Scientist: The target is glutathione S-transferase, with this sequence: MTDLFAYKILTKDQYDQLKADGAFKGAPVDLADGYIHMSTREQAAETAARHFAGQDHLVMLMVDLAPFGDALKWEESRGGALFPHLYGELPLSAVAGKVILRLDEQGRHLFPAGF

The starting nanobody, numbered sequentially along its chain, is: QLQLVESGGGLVQAGGSLRLSCTASGSADVMGWFRQGPGKEREFVAVIFFDDGTTYYVDSVKGRFTISRDNAKNTLYLQMNSLKSEDTAVYYCAAYVIPAFQPKKYWGKGTRVTVSS

Modelled complex:
Amino acid sequence: MTDLFAYKILTKDQYDQLKADGAFKGAPVDLADGYIHMSTREQAAETAARHFAGQDHLVMLMVDLAPFGDALKWEESRGGALFPHLYGELPLSAVAGKVILRLDEQGRHLFPAGF
Amino acid sequence: QLQLVESGGGLVQAGGSLRLSCTASGSADVMGWFRQGPGKEREFVAVIFFDDGTTYYVDSVKGRFTISRDNAKNTLYLQMNSLKSEDTAVYYCAAYVIPAFQPKKYWGKGTRVTVSS
């Protein structure tokens, strides 16, 4: 089995709710579109800049894709690139870890060194 | 190259208790237990996040199983109480190690639990 991971950026409130519920049902845009939007490692910085500008203390989840099977689809989105979409809830059991994204002095999100 | 070694499995009567251990060869960031019953897919049982101590359990074991750790010994535990025949499975320890770049996932070889009626 090949280990595959994707990244989901949450607000702190959304992460707290994930912990309380054991699963994340989706942000407003996810619920509207019918699937949970995620990013590859290479897509995460643009996702933060486009959709979370100015928001501090974001929680970026590292999501293990192995358990999702056919519920995970790679679909075209902004710029024609393929993005991982989860047709279902994101369970806490699939979260491999998390990092906190803080803003720098210019309002850009700081990602871990080497990310 | 994290190695995980489970122990503590065995035969136990329904209603009984058993404590599983998983010793890691180094530090992990997230550890958990999975199980695979006869003829079934491997399923999640419990997880603990080492940064804040958050735990989460599959519904079928809530109130009966407790996940815990001993950081000094790099050892994860699963205390299993009020065991049922449906808990019969090979129990696997799993870990995520999160280097600065990407997470890596590791599995133990498993320890067998049989619950007799």

Where does it sit?

Colleague: Every structure and effect here comes from a model's assessment of the interface, not from measurement. The nanobody covers target strands carrying F5, M62, D64 and A96, using its own Y96, I98 and P103. Binder F44, F49 and Y56 lie against a patch formed by target G22, L92, S93 and V95, and binder Q102 meets target R41. Salt bridges join binder D51 and D52 to target K98, and binder K105 to target D64.

Scientist: With the starting design as the reference, what does P103->F do in the first round?

Colleague: Binder P103 rests on target F5 and M62. The replacement brings a large predicted loss, and the model cannot place the variant with confidence. Phenylalanine may be too bulky here, and the loop also loses proline's restraint on its backbone.

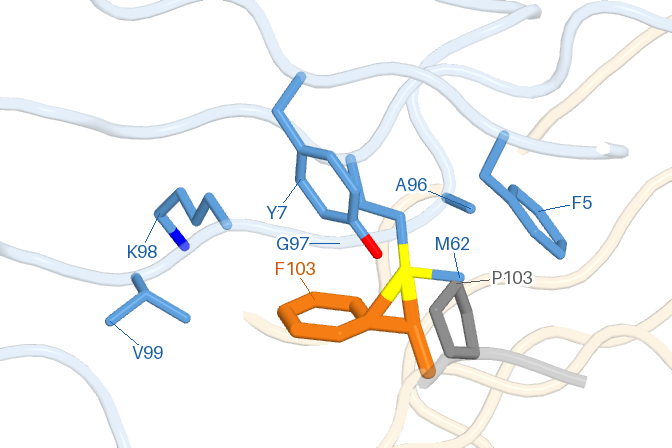
P103->F is shown with the old side chain gray, the new one orange, and target residues including F5, M62 and A96 blue. These views use one predicted model apiece and draw its polar contacts as dashes; the text follows the consensus of the predictions, so the two can differ.

Scientist: What about F101->T?

Colleague: Binder F101 only grazes target Y7 and F115. The variant ranks far worse and has no reliable pose. Such light contacts do not explain a loss of this size, though a small, polar, beta-branched residue might alter the loop's shape.

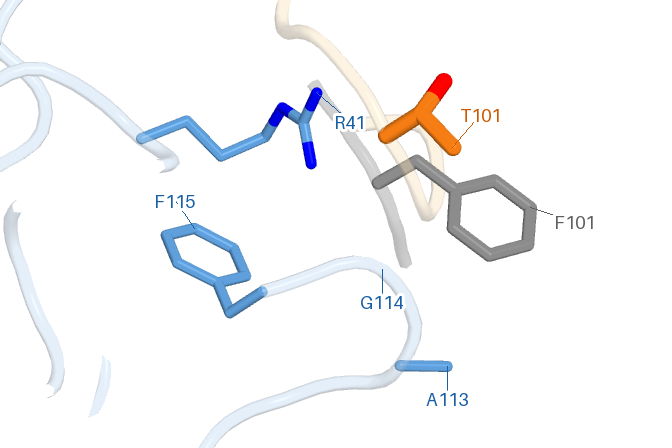
F101->T is shown near target R41, A113, G114 and F115.

Scientist: How does D51->A fare?

Colleague: Binder D51 forms a salt bridge with target K98. With alanine, the design is much less likely to bind, by the model, and its placement becomes uncertain. A methyl group cannot pair with lysine, and the neighboring binder D52 apparently cannot compensate.

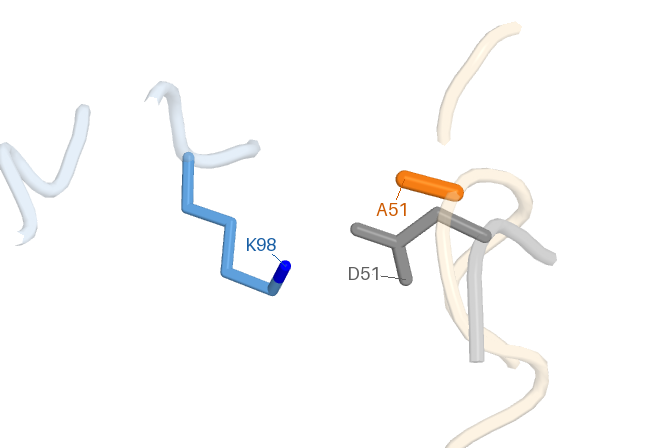
D51->A is shown beside target K98.

Scientist: And I98->Q?

Colleague: Binder I98 lies against target M62. This is a predicted gain, so Q98 enters the reference. Glutamine lies against the same methionine, so its contacts do not explain the improvement. Perhaps its methylene groups preserve the packing while its amide suits a partly exposed position.

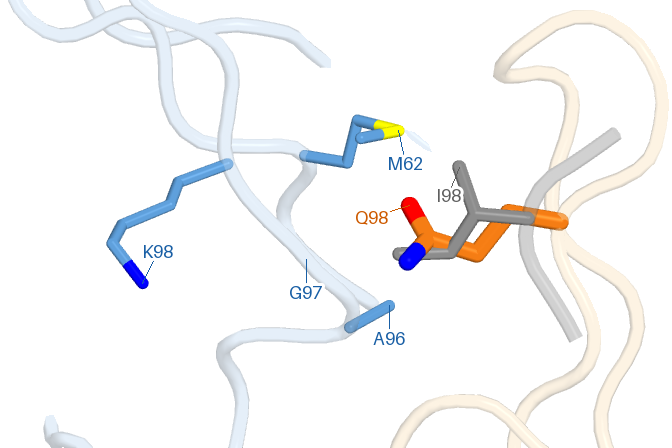
I98->Q is shown with target M62, A96, G97 and K98.

Scientist: What happens with F101->L on that background?

Colleague: In this reference, binder F101 nestles among target M62, V99, P112 and F115, with a backbone hydrogen bond to target Y7. Leucine scores above it and is carried forward alongside Q98. All those contacts persist, and binder Q102 gains a hydrogen bond to the backbone of target G114. Leucine probably satisfies the hydrophobic patch, as threonine may not, while its smaller size relative to phenylalanine lets the adjoining residue settle.

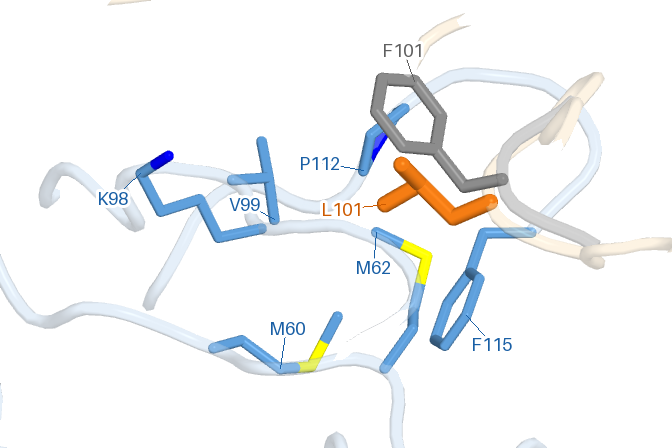
F101->L is shown among target M62, V99, P112 and F115.

Scientist: What does Y96->A do?

Colleague: Binder Y96 packs against target F5, D64 and A96, and hydrogen bonds to that aspartate. Alanine scores far below the reference, with no dependable arrangement of the complex. The likely cost is removing both a broad packing surface and a hydrogen bond donor.

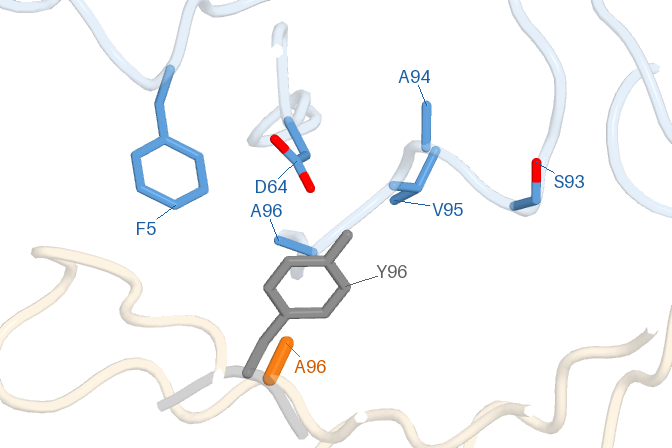
Y96->A is shown with target F5, D64 and A96.

Scientist: Suppose the replacement is Y96->S.

Colleague: It exchanges the same tyrosine, with its ring against target F5 and A96 and its hydrogen bond to target D64. The predicted loss is large, and no trustworthy pose emerges. Serine keeps a hydroxyl, but is probably too short to put it in the same place or to fill the ring's space.

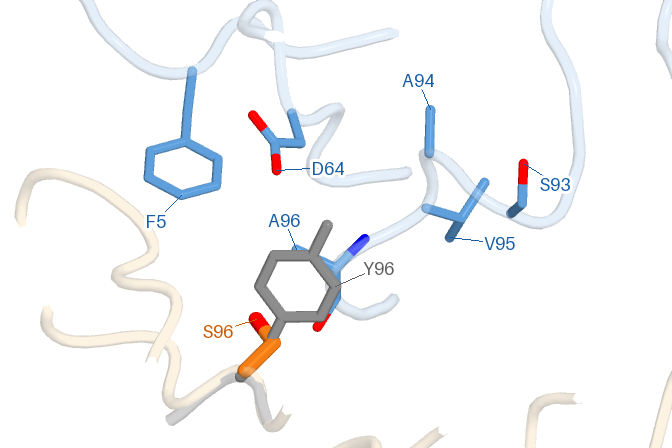
Y96->S is laid onto the reference pose near target F5, D64 and A96.

Scientist: How about P103->T?

Colleague: Binder P103 now touches target F5, M62 and A96. Threonine is predicted to be strongly deleterious. It retains only the F5 contact. Binder L101 also loses its backbone hydrogen bond to target Y7 and its packing with target V99, and binder Q102 no longer rests on target R41. These spreading losses, together with the phenylalanine result, suggest that proline holds the loop in shape for its neighbors.

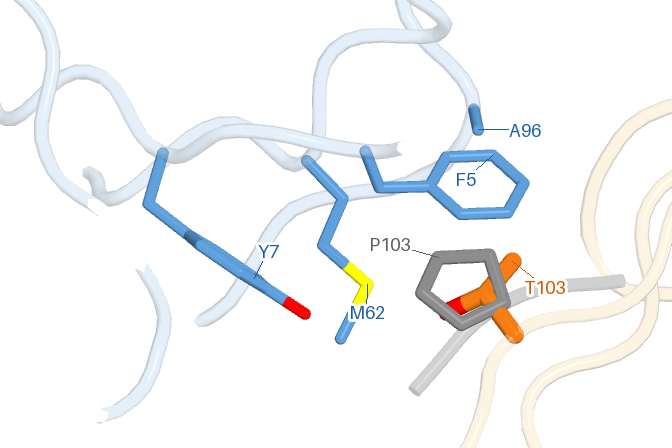
P103->T is shown with target F5, Y7, M62 and A96.

Scientist: What comes of D51->S?

Colleague: The reference still pairs binder D51 with target K98. Serine ranks far worse. The nanobody adopts a different pose, in which S51 has no consistent partner on the target. Since alanine also fares badly, the position seems to need the negative charge, and polarity alone appears insufficient.

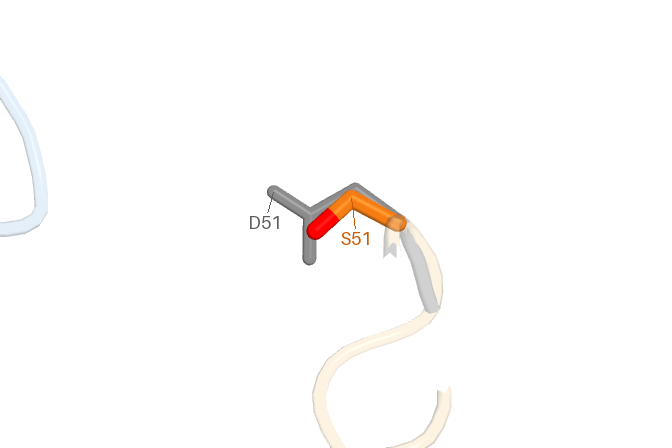
D51->S is shown with the reference binder laid onto the variant's pose and no target residues drawn.

Scientist: And the round with Y96->E?

Colleague: Binder Y96 donates a hydrogen bond to target D64 and covers target F5 and A96. By the model, glutamate makes binding much less likely, and the pose is unresolved. It would plausibly bring a negative charge close to D64 while giving up the aromatic packing.

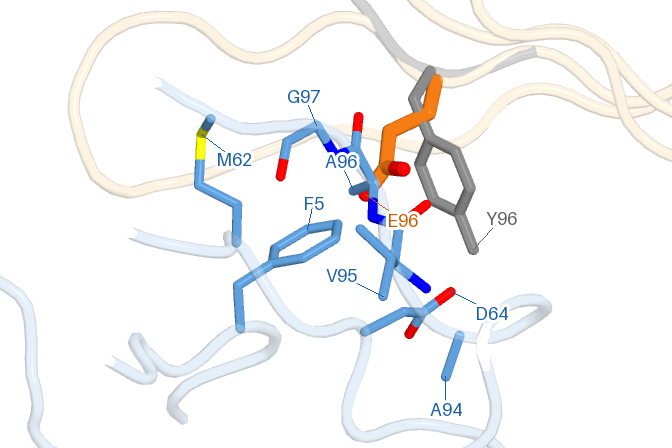
Y96->E is laid onto the reference pose near target F5, M62, D64 and A96.

Scientist: What is the effect of Q102->Y?

Colleague: Binder Q102 leans on target R41 and hydrogen bonds to the backbone of target G114. Tyrosine scores below the reference, so glutamine stays. Y102 packs against R41 and hydrogen bonds to it, and binder L101 gains a backbone hydrogen bond to that arginine, but the G114 bond disappears. That link may matter more than the added ones, or the ring may fit awkwardly. Extra hydrogen bonds do not guarantee a better prediction.

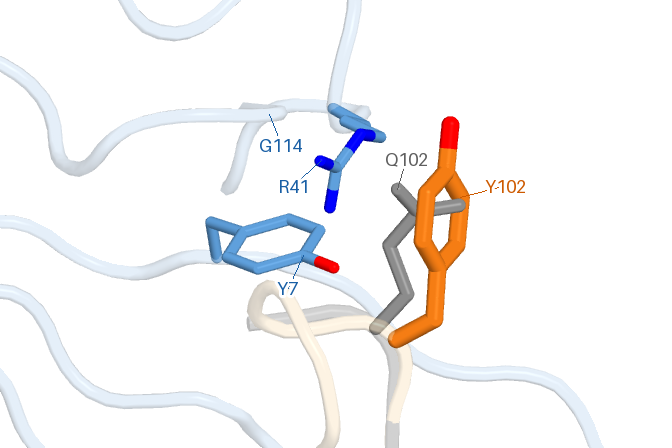
Q102->Y is shown with target Y7, R41 and G114.

Scientist: How does Y96->R compare?

Colleague: The binder's tyrosine sits against target F5 and A96 and bonds to the acidic target D64. Arginine gives a large predicted loss, and the model finds no convincing placement. Although it could in principle pair with D64, its flexible, charged side chain is probably a poor substitute for the ring. Alanine, serine, glutamate and arginine all lack tyrosine's combination of an aromatic face and a well-positioned hydroxyl.

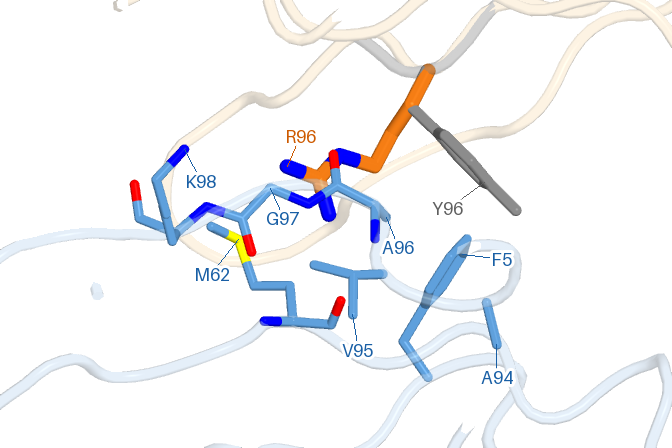
Y96->R is laid onto the reference pose near target F5, M62, A96 and K98.

Scientist: What about Q98->Y?

Colleague: Binder Q98 contacts target M62. Tyrosine ranks better and joins L101 in the new reference. It keeps the M62 contact and reaches target G97 as well. A flat ring can lie close to a strand where glycine leaves the backbone uncovered, which may explain the gain. Like glutamine, and unlike isoleucine, it also has a polar tip.

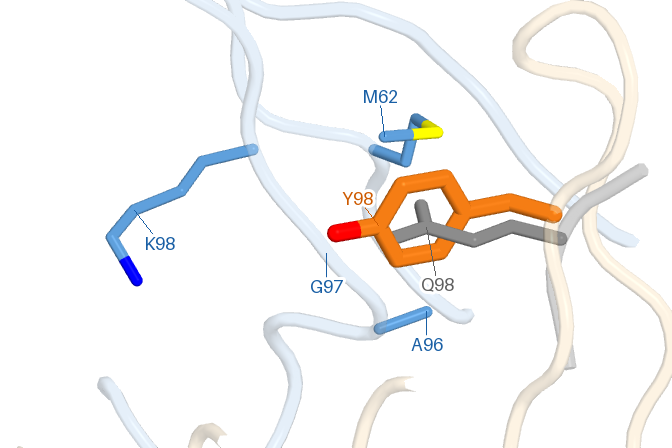
Q98->Y is shown with target M62, A96, G97 and K98.

Scientist: What follows from D52->I?

Colleague: Binder D52 makes the other salt bridge to target K98. The variant scores far below the reference and cannot be positioned reliably. Isoleucine puts a hydrocarbon where the lysine had a charged partner, so both aspartates appear to be needed.

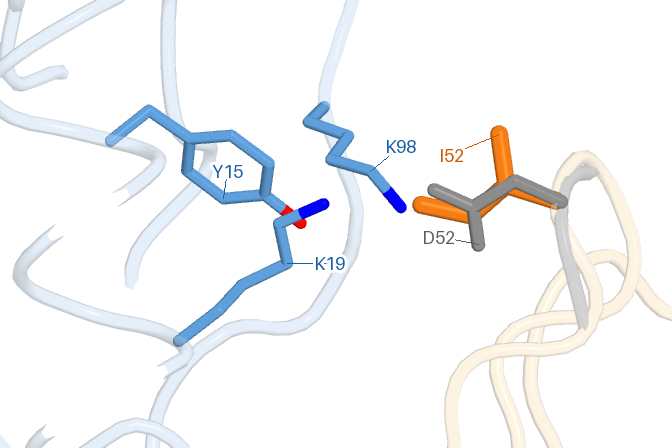
D52->I is laid onto the reference pose near target Y15, K19 and K98.

Scientist: And Y56->R?

Colleague: Binder Y56 lies across target G22 and L92. This replacement is predicted to be highly deleterious, leaving the pose in doubt. Glycine and leucine offer no countercharge for arginine, and probably suit a flat, neutral ring better.

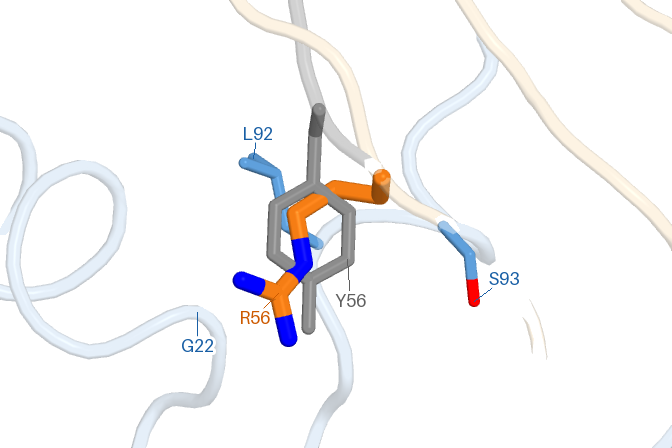
Y56->R is shown with target G22, L92 and S93.

Scientist: How does Q102->R turn out?

Colleague: Binder Q102 still touches target R41 and bonds to the backbone of target G114. Arginine is predicted to be about neutral, and the reference is unchanged. R102 preserves both contacts, but brings its positive charge near R41, and binder P103 loses touch with target A96. Keeping the G114 bond, which tyrosine loses, may be why arginine is tolerated despite the like charges.

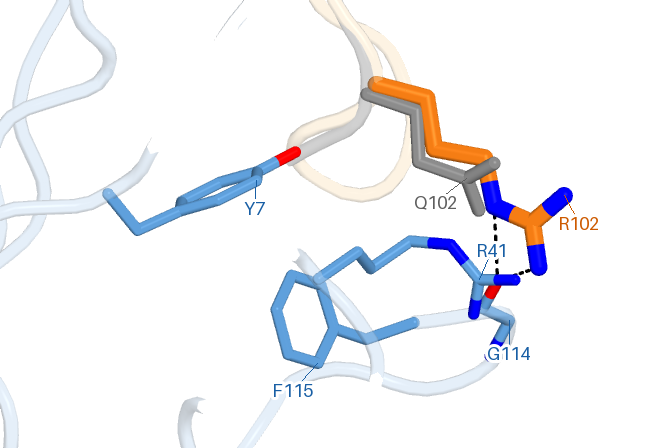
Q102->R is shown with target Y7, R41, G114 and F115.

Scientist: Which design ranks best overall?

Colleague: The one carrying I98->Y/F101->L, with position 98 reached by way of glutamine. It ranks far better than the start, and its predicted interface is confident. Its sequence is: QLQLVESGGGLVQAGGSLRLSCTASGSADVMGWFRQGPGKEREFVAVIFFDDGTTYYVDSVKGRFTISRDNAKNTLYLQMNSLKSEDTAVYYCAAYVYPALQPKKYWGKGTRVTVSS

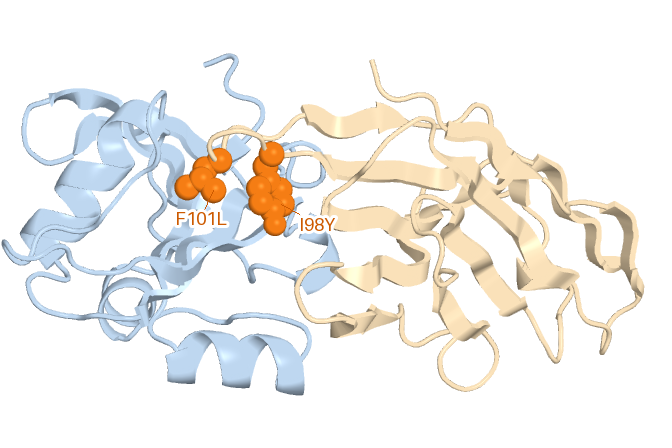
The whole complex is shown with the target pale blue, the binder pale orange, and the I98->Y/F101->L side chains as orange spheres.

Scientist: So what does this target want from a binder?

Colleague: The predictions favor close packing over the target's strands, supported by specific polar partners. On the binder, that means tyrosine at 96 for target F5, D64 and A96, and tyrosine at 98 for target M62 and G97. Leucine is preferred at 101, against target M62, V99, P112 and F115, and proline at 103 appears to shape the loop. Position 102 does best with glutamine or arginine, both of which bond to the backbone of target G114.

They also favor aspartates at both 51 and 52 for target K98, and tyrosine at 56 over target G22 and L92. Binder F44, F49 and K105 keep their modelled contacts, but no round tests them. The changes to avoid, by the model, are removing either aspartate's charge, putting small or charged residues at 96, replacing the proline, and introducing arginine at 56, threonine at 101 or tyrosine at 102.